The binder covers a stretch of strands and neighboring loops on a DUF35 domain-containing protein from Nitrosocosmicus, where hydrophobic side chains lie among polar and charged ones. All structures and binding outcomes here are computed by a model that evaluates predicted interfaces, and none is measured.

Target: MSLFDLILQNASYGKLVTSFCVNCNKYMWPPNYICNCCNSKTSLRKIKRVGILLEKTQSNILGREGTFGIGEFGGIRLIGTIKEDVRIGEVIRIHEIGIKNGRLDIKFTILSS

Starting 63-residue minibinder: MSPVEYFRRALEEHGFTEDEAGRALARLLERKVKGKSPEEAFRIAEELARIFLGQMGLLRRAQ

Co-folded model of the target and the binder:
């Protein structure tokens, strides 16, 4: 079972994990068994669920338009769906974690003011 | 090879040319590379590819 298979398995339970280096105290994305800074073995740890919206874009597939964003969570960047009215720089949360077409399918939401 | 073509190729190699998230990133890439040096543009394309391919589990050795 690959590292990513373990991540998908956790995602099916609603948990998002990735490689974490205890020596460097950092998450890694993409996941890797070896830390790219110190070459220590990594462990799996839950990703921070609160982050910042860094980028926003549209899919523009006819009949299936959707708004997507890049959020930063604990130093790693992920793509997920967001509502059109969420603005760059706002605090967001990973709301849902799932699997679509063999990939992580992540939905963000704005934290209430 | 252009940065946008690099990213599009990565999607094609893994069968994701019709994926909504992949196409959204391609559009973002087109906007972000305007006015950038070729080196910066390819760095941006590689970052976006790593984000998407990492969520696809298709990571090998990036580069």
């Amino acid at each position: 079972m690959s590292l990513f298979d373990l991540i998908l398995q956790n995602a099916s339970y609603g948990k998002l994990v990735t490689s974490f280096c205890v020596n460097c105290n950092k998450y890694m994305w993409p996941p890797n068994y070896i830390c790219n800074c110190c070459n220590s073995k990594t462990s799996l740890r839950k990703i921070k669920r609160v982050g910042i919206l860094l980028e926003k874009t549209q899919s523009n597939i006819l009949g299936r338009e959707g708004t997507f964003g890049i959020g930063e969570f604990g130093g790693i960047r992920l793509i997920g769906t967001i509502k059109e009215d969420v603005r760059i720089g706002e605090v967001i949360r990973i709301h849902e974690i799932g699997i679509k077409n063999g990939r992580l399918d992540i939905k963000f939401t704005i934290l209430s003011s | 090879m252009s940065p946008v073509e690099y990213f599009r190729r990565a999607l094609e190699e893994h069968g994701f040319t019709e994926d909504e998230a992949g196409r959204a990133l391609a559009r973002l890439l087109e906007r972000k590379v305007k006015g950038k040096s070729p080196e910066e543009a390819f760095r941006i394309a590689e970052e976006l590819a790593r984000i998407f391919l990492g969520q696809m589990g298709l990571l090998r050795r990036a580069q």

Mutations are always in the binder. Each mutant is built on and compared with the reference, the best design so far.

## Positions 23 and 59

What does R23I+L59P do to the starting design? It ranks higher and becomes the reference. On helix 2, R23 lies against target I61, while isoleucine contacts both S59 and I61. In the C-terminal loop, proline gives up leucine's contact with target P30. Either mutation could account for the gain.

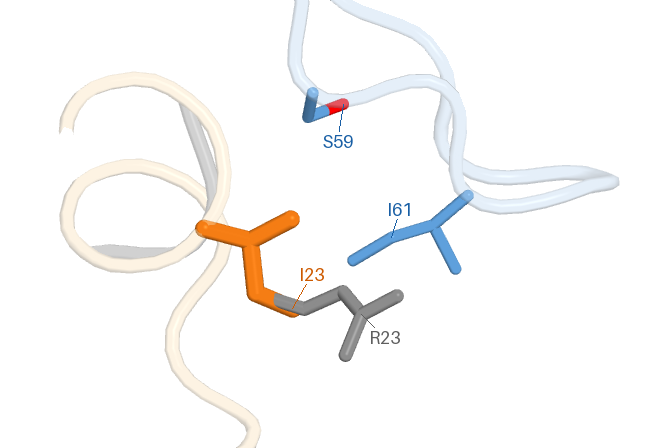
R23I beside target S59 and I61, with the old side chain gray, the new one orange and target residues blue. Throughout, dashed lines are the polar contacts of just the one model drawn; the text goes by what most predictions agree on, which may be fewer bonds.

## Positions 28 and 47

How does L28I+E47W fare? It ranks far lower. Isoleucine on helix 2 keeps leucine's contacts with target E55 and T57 and adds I70, but binder A24 loses its backbone hydrogen bond to T57. On helix 3, tryptophan cannot replace E47's salt bridge with target R77. Both changes may cost something.

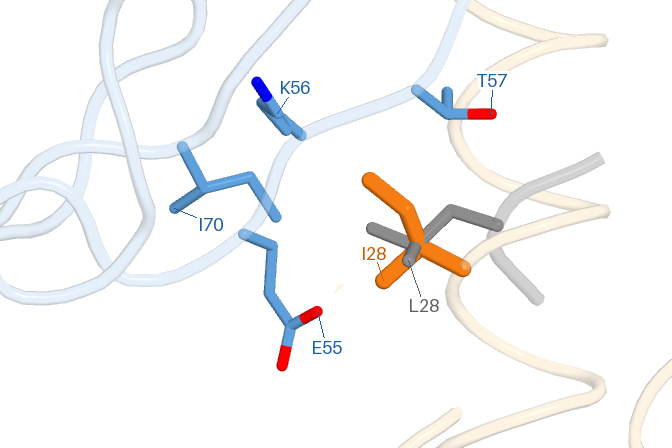
L28I with target E55, K56, T57 and I70.

## Positions 27 and 28

Does R27Y+L28R help or hurt? It is expected to hurt. Arginine at 28 forms a salt bridge with target E55, but tyrosine loses R27's contact with target N60, and binder R31 no longer bonds to the backbone of target K56. The new charge pair apparently does not make up for the rest.

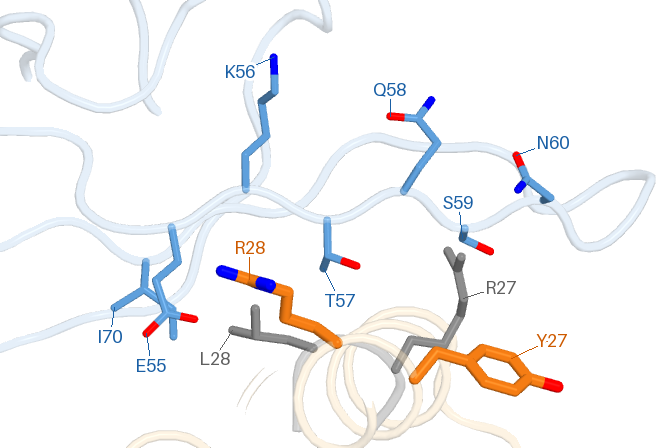
R27Y+L28R along target E55 through N60, with I70.

## Position 58

What follows from L58V? The calculation favors it, and it is carried forward. This loop leucine only grazes target P30, and valine has no lasting contact. Elsewhere, binder F52 gains target I79 while binder I51 loses target I70. These shifts do not clearly explain the improvement.

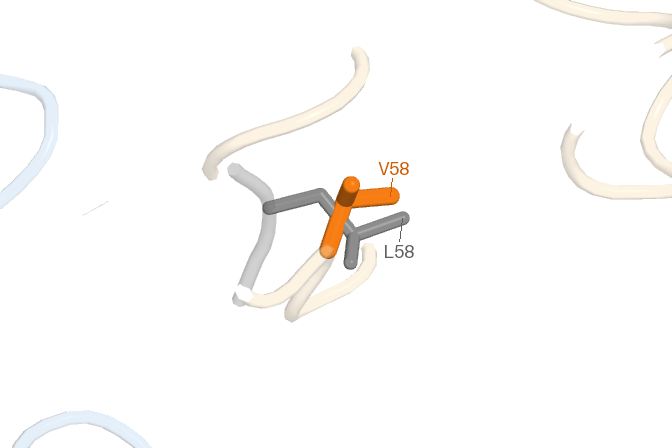
L58V, with no target residue near enough to be drawn.

## Positions 20 and 32

How does E20D+K32A compare? It is much less likely to bind, by the model. On helix 2, E20 hydrogen-bonds to target S59, lies against I61 and F68, and pairs with R64. The shorter aspartate keeps only R64. Alanine also removes K32's salt bridge with target E55, so the two losses cannot be weighed separately.

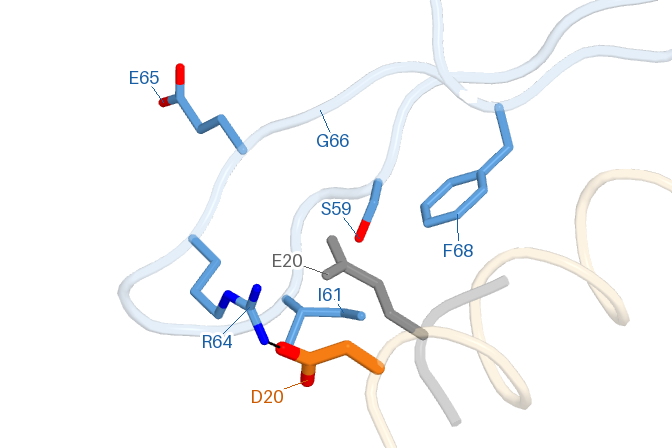
E20D near target S59, I61, R64 and F68.

## Position 55

What is the effect of Q55Y? It is predicted to destabilize the complex greatly. Q55, on helix 3, nestles among target W29, L78, I79 and L104 and bonds to the target backbone. Tyrosine still makes backbone bonds and reaches target R103 and I106, but leaves W29 and L78. Its large ring probably fits this site poorly.

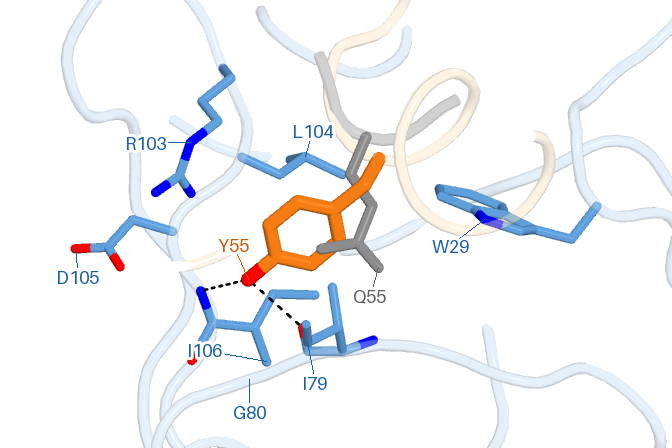
Q55Y among target W29, I79, R103, L104 and I106.

## Position 28

Where does L28V rank? Far below the reference. Valine still touches target E55 and T57, but binder E20 loses target S59 and binder A24 loses target Q58. A shorter side chain that branches next to the backbone may change how helix 2 sits.

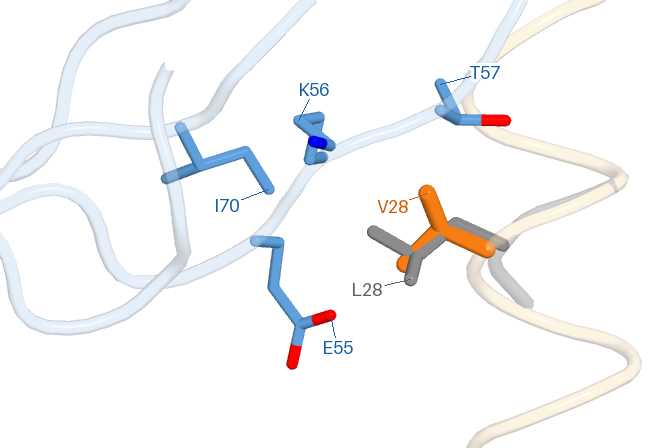
L28V beside target E55, K56, T57 and I70.

## Positions 57 and 61

How is G57W+R61E judged? The calculation strongly disfavors it. Where the loop glycine only brushes target F4, tryptophan contacts F4, I7, L8, W29 and L104. Glutamate drops R61's faint contacts with target N32 and Y33, and binder I51 loses its backbone bond to target W29. The added hydrophobic contact may come at the price of loop strain, though the charge reversal could also be responsible.

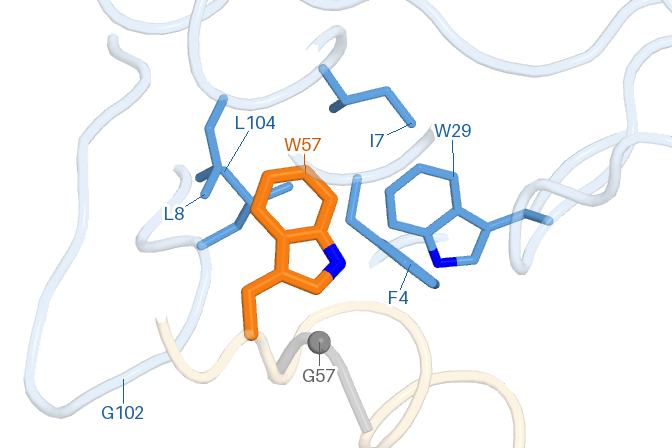
G57W with target F4, I7, L8, W29 and L104.

## Positions 19 and 27

What happens with D19Q+R27L? Binding is less likely, by the model. Neutral glutamine ends the salt bridge from D19, in the loop before helix 2, to target R103. Leucine still rests on target N60 but cannot make R27's hydrogen bonds to N60 and the Q58 backbone. Either polar loss could matter.

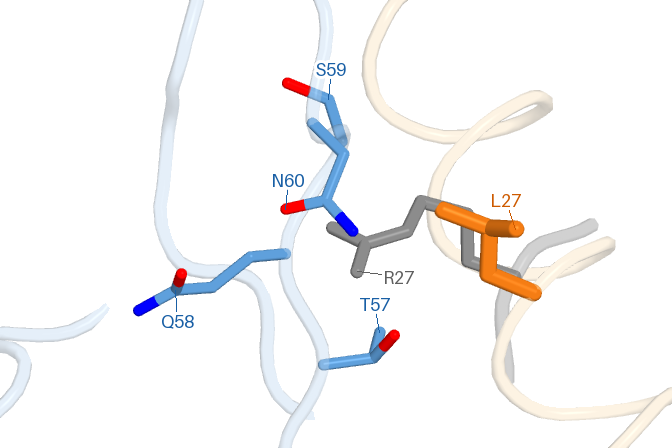
R27L next to target T57, Q58, S59 and N60.

## Positions 54 and 55

Does G54R+Q55H change the ranking? Hardly, and the reference stays. On helix 3, arginine turns glycine's marginal contacts into packing on target W29 and P30, with a bond to W29's backbone. Histidine keeps target I79 and L104 but gives up W29 and L78. Gains and losses may cancel.

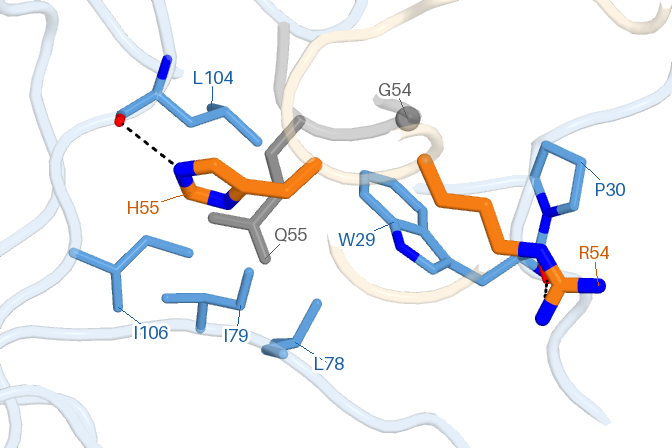
G54R+Q55H with target W29, P30, L78, I79 and L104.

## Positions 21 and 61

What comes of A21K+R61M? Predicted stability is about the same, and neither mutation is kept. Lysine on helix 2 retains alanine's contact with target F68 and extends to I79, while methionine loses R61's weak loop contacts. Binder D19's salt bridge with target R103 also disappears, perhaps offsetting the added packing.

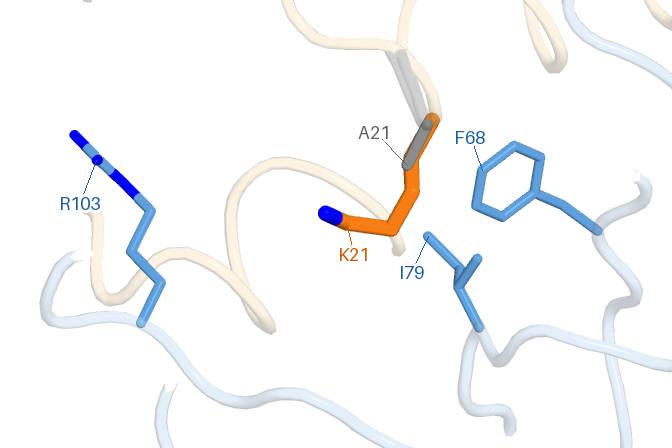
A21K near target F68, I79 and R103.

## Position 23

How does I23V compare? It ranks about level and is not adopted. The smaller valine keeps target I61 and loses S59. Binder E20 lets go of both, while binder E18 gains a salt bridge with target R64. This edge of the interface seems able to trade contacts.

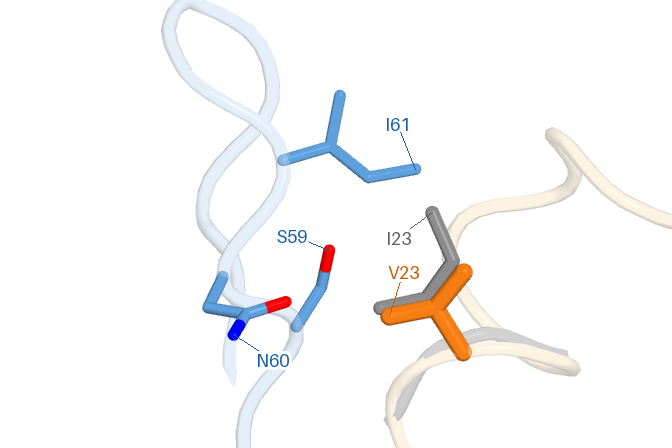
I23V beside target S59, N60 and I61.

## Positions 20 and 31

Is E20Q+R31F favored or disfavored? The calculation disfavors it. Glutamine exchanges E20's salt bridge with target R64 for a backbone hydrogen bond and loses S59 and I61. Farther along helix 2, phenylalanine cannot donate R31's hydrogen bond to the backbone of target K56 and finds no steady partner. Either may contribute.

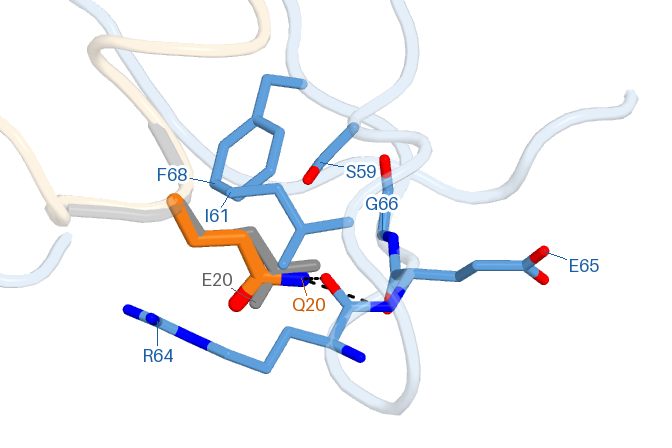
E20Q with target S59, I61, R64 and F68.

## Position 52

What does F52L do? It is predicted to stabilize the complex and joins the reference. On helix 3, phenylalanine rests on target I79, whereas leucine only skims I79 and R103. Meanwhile binder D19 gains packing on R103, and binder E20 trades target S59 for a salt bridge with K100. The smaller side chain may let its neighbors settle differently.

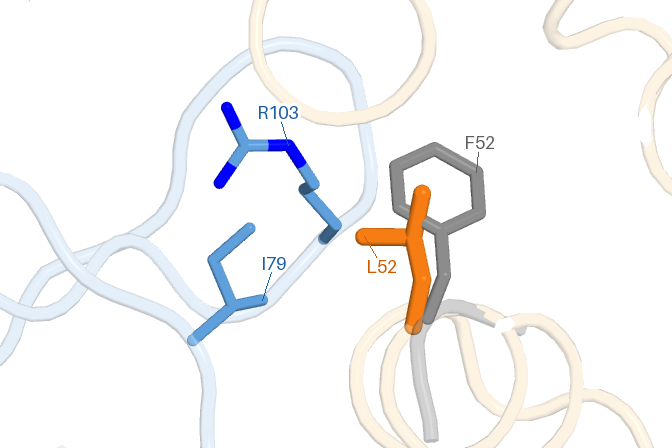
F52L near target I79 and R103.

## Position 23 again

What about I23R, which restores the starting residue? It is expected to make little difference, so isoleucine stays. Arginine loses the packing on target S59 and I61, and binder E20 loses target R64. Hydrophobic contact at position 23 therefore seems dispensable.

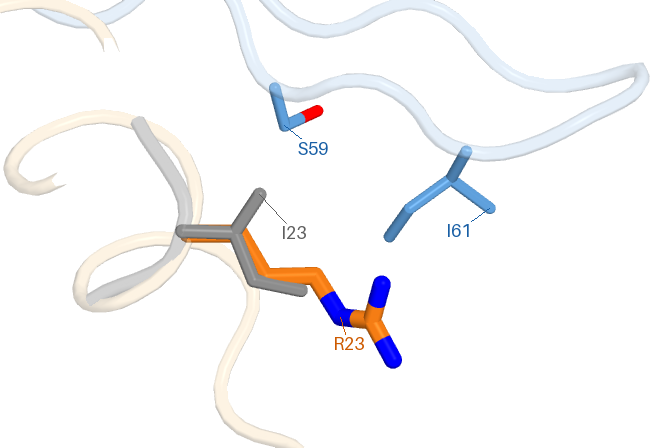
I23R beside target S59 and I61.

## Positions 16 and 23

How does F16Y+I23R fare? It ranks higher, and both mutations enter the reference. In the loop before helix 2, F16 scarcely reaches target N101, whereas tyrosine lies against R103, and binder T17 gains hydrogen bonds to that same arginine. R23 touches target S59. Since I23R alone is neutral, tyrosine is the likely source of the gain.

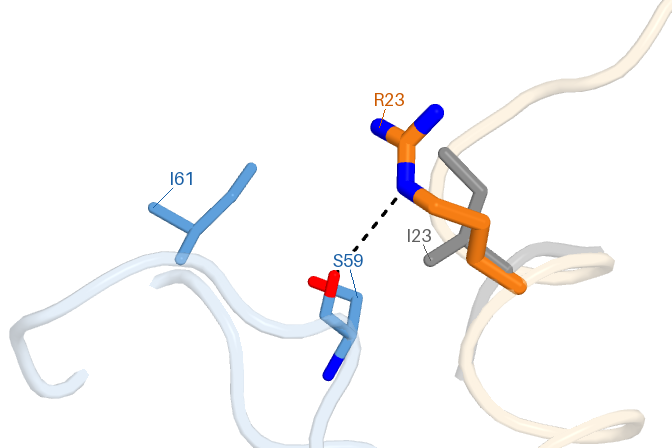
I23R, from F16Y+I23R, with target S59 and I61.

## Position 19

What is expected of D19R? It is expected to hurt badly. The salt bridge with target R103 vanishes, the new arginine finds no steady partner, and binder T17 loses its backbone bond to R103. Replacing an attractive charge pair with two positive charges plausibly unsettles this loop.

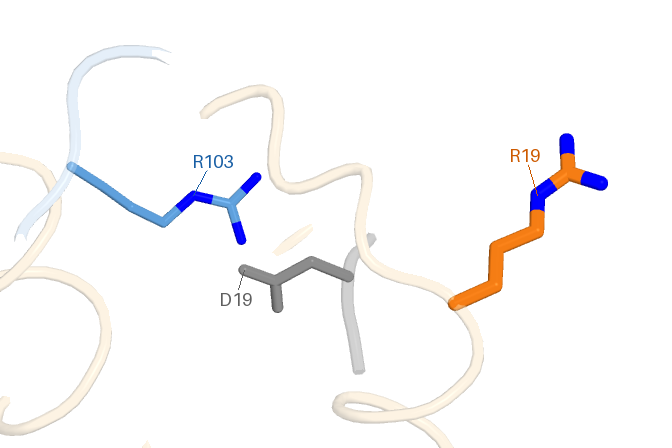
D19R near target R103.

## Position 28 again

Where does L28F land? It ranks lower. Phenylalanine keeps target E55 and T57 but loses I70, and binder A24 loses its backbone bond to T57. Taken with the valine result, this suggests that leucine's shape matters more than hydrophobicity alone.

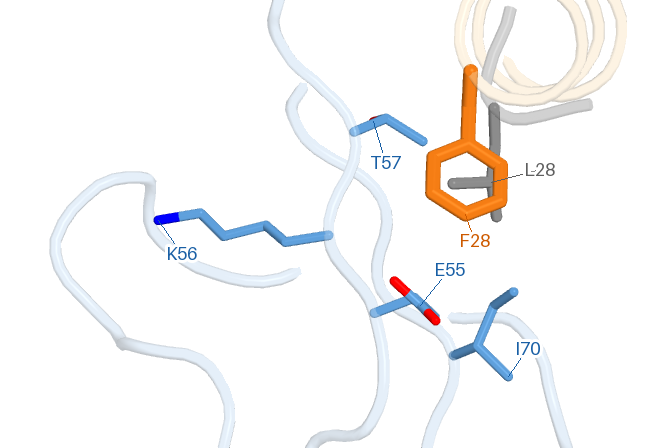
L28F with target E55, K56, T57 and I70.

## Position 54

What does G54V bring? The calculation disfavors it. Valine presses on target W29 and P30, which glycine barely reaches, but binder L25 and L28 both lose target I70. Arginine is tolerated here alongside Q55H, so the trouble may be valine's branching close to the helix backbone rather than size itself.

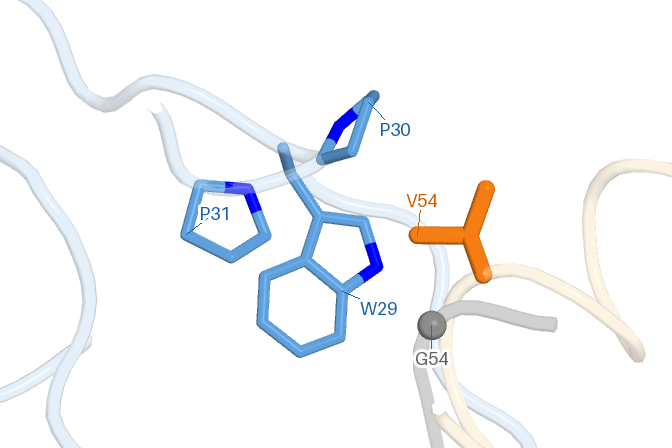
G54V beside target W29, P30 and P31.

## The resulting design

The best design overall is the F16Y+I23R mutant, which ranks far above the start and has a confidently predicted interface. It carries F16Y+F52L+L58V+L59P, with position 23 back to arginine.

Final sequence: MSPVEYFRRALEEHGYTEDEAGRALARLLERKVKGKSPEEAFRIAEELARILLGQMGVPRRAQ

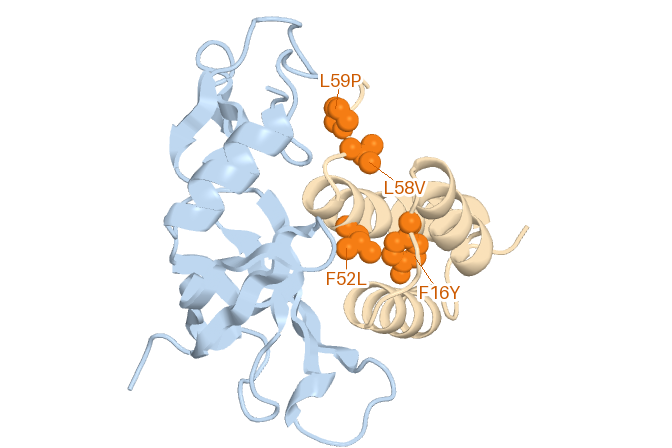
The final complex, with the target pale blue, the binder pale orange and side chains that differ from the start as orange spheres.

## What this target wants

The predictions favor a hydrophobic center with polar attachments around it. Binder A21 and A24 sit on target F68, while binder L25, L28 and I51 cover the patch around target I70 and I79. Leucine is preferred at 28. Binder Q55 fits beside target W29 and L104 and bonds to the target backbone.

At target R103, the predictions favor an acidic residue at binder position 19, supported by Y16 and T17. They also support keeping E20, R27, R31, K32 and E47, though these are changed only in pairs. Position 23 is permissive, and the smaller L52 and V58 are favored despite little direct contact.

The predicted liabilities are a positive charge at 19, valine or phenylalanine at 28, valine at 54, tyrosine at 55 and possibly tryptophan at 57. Extra contacts are not enough on their own, and often come with losses elsewhere on the interface.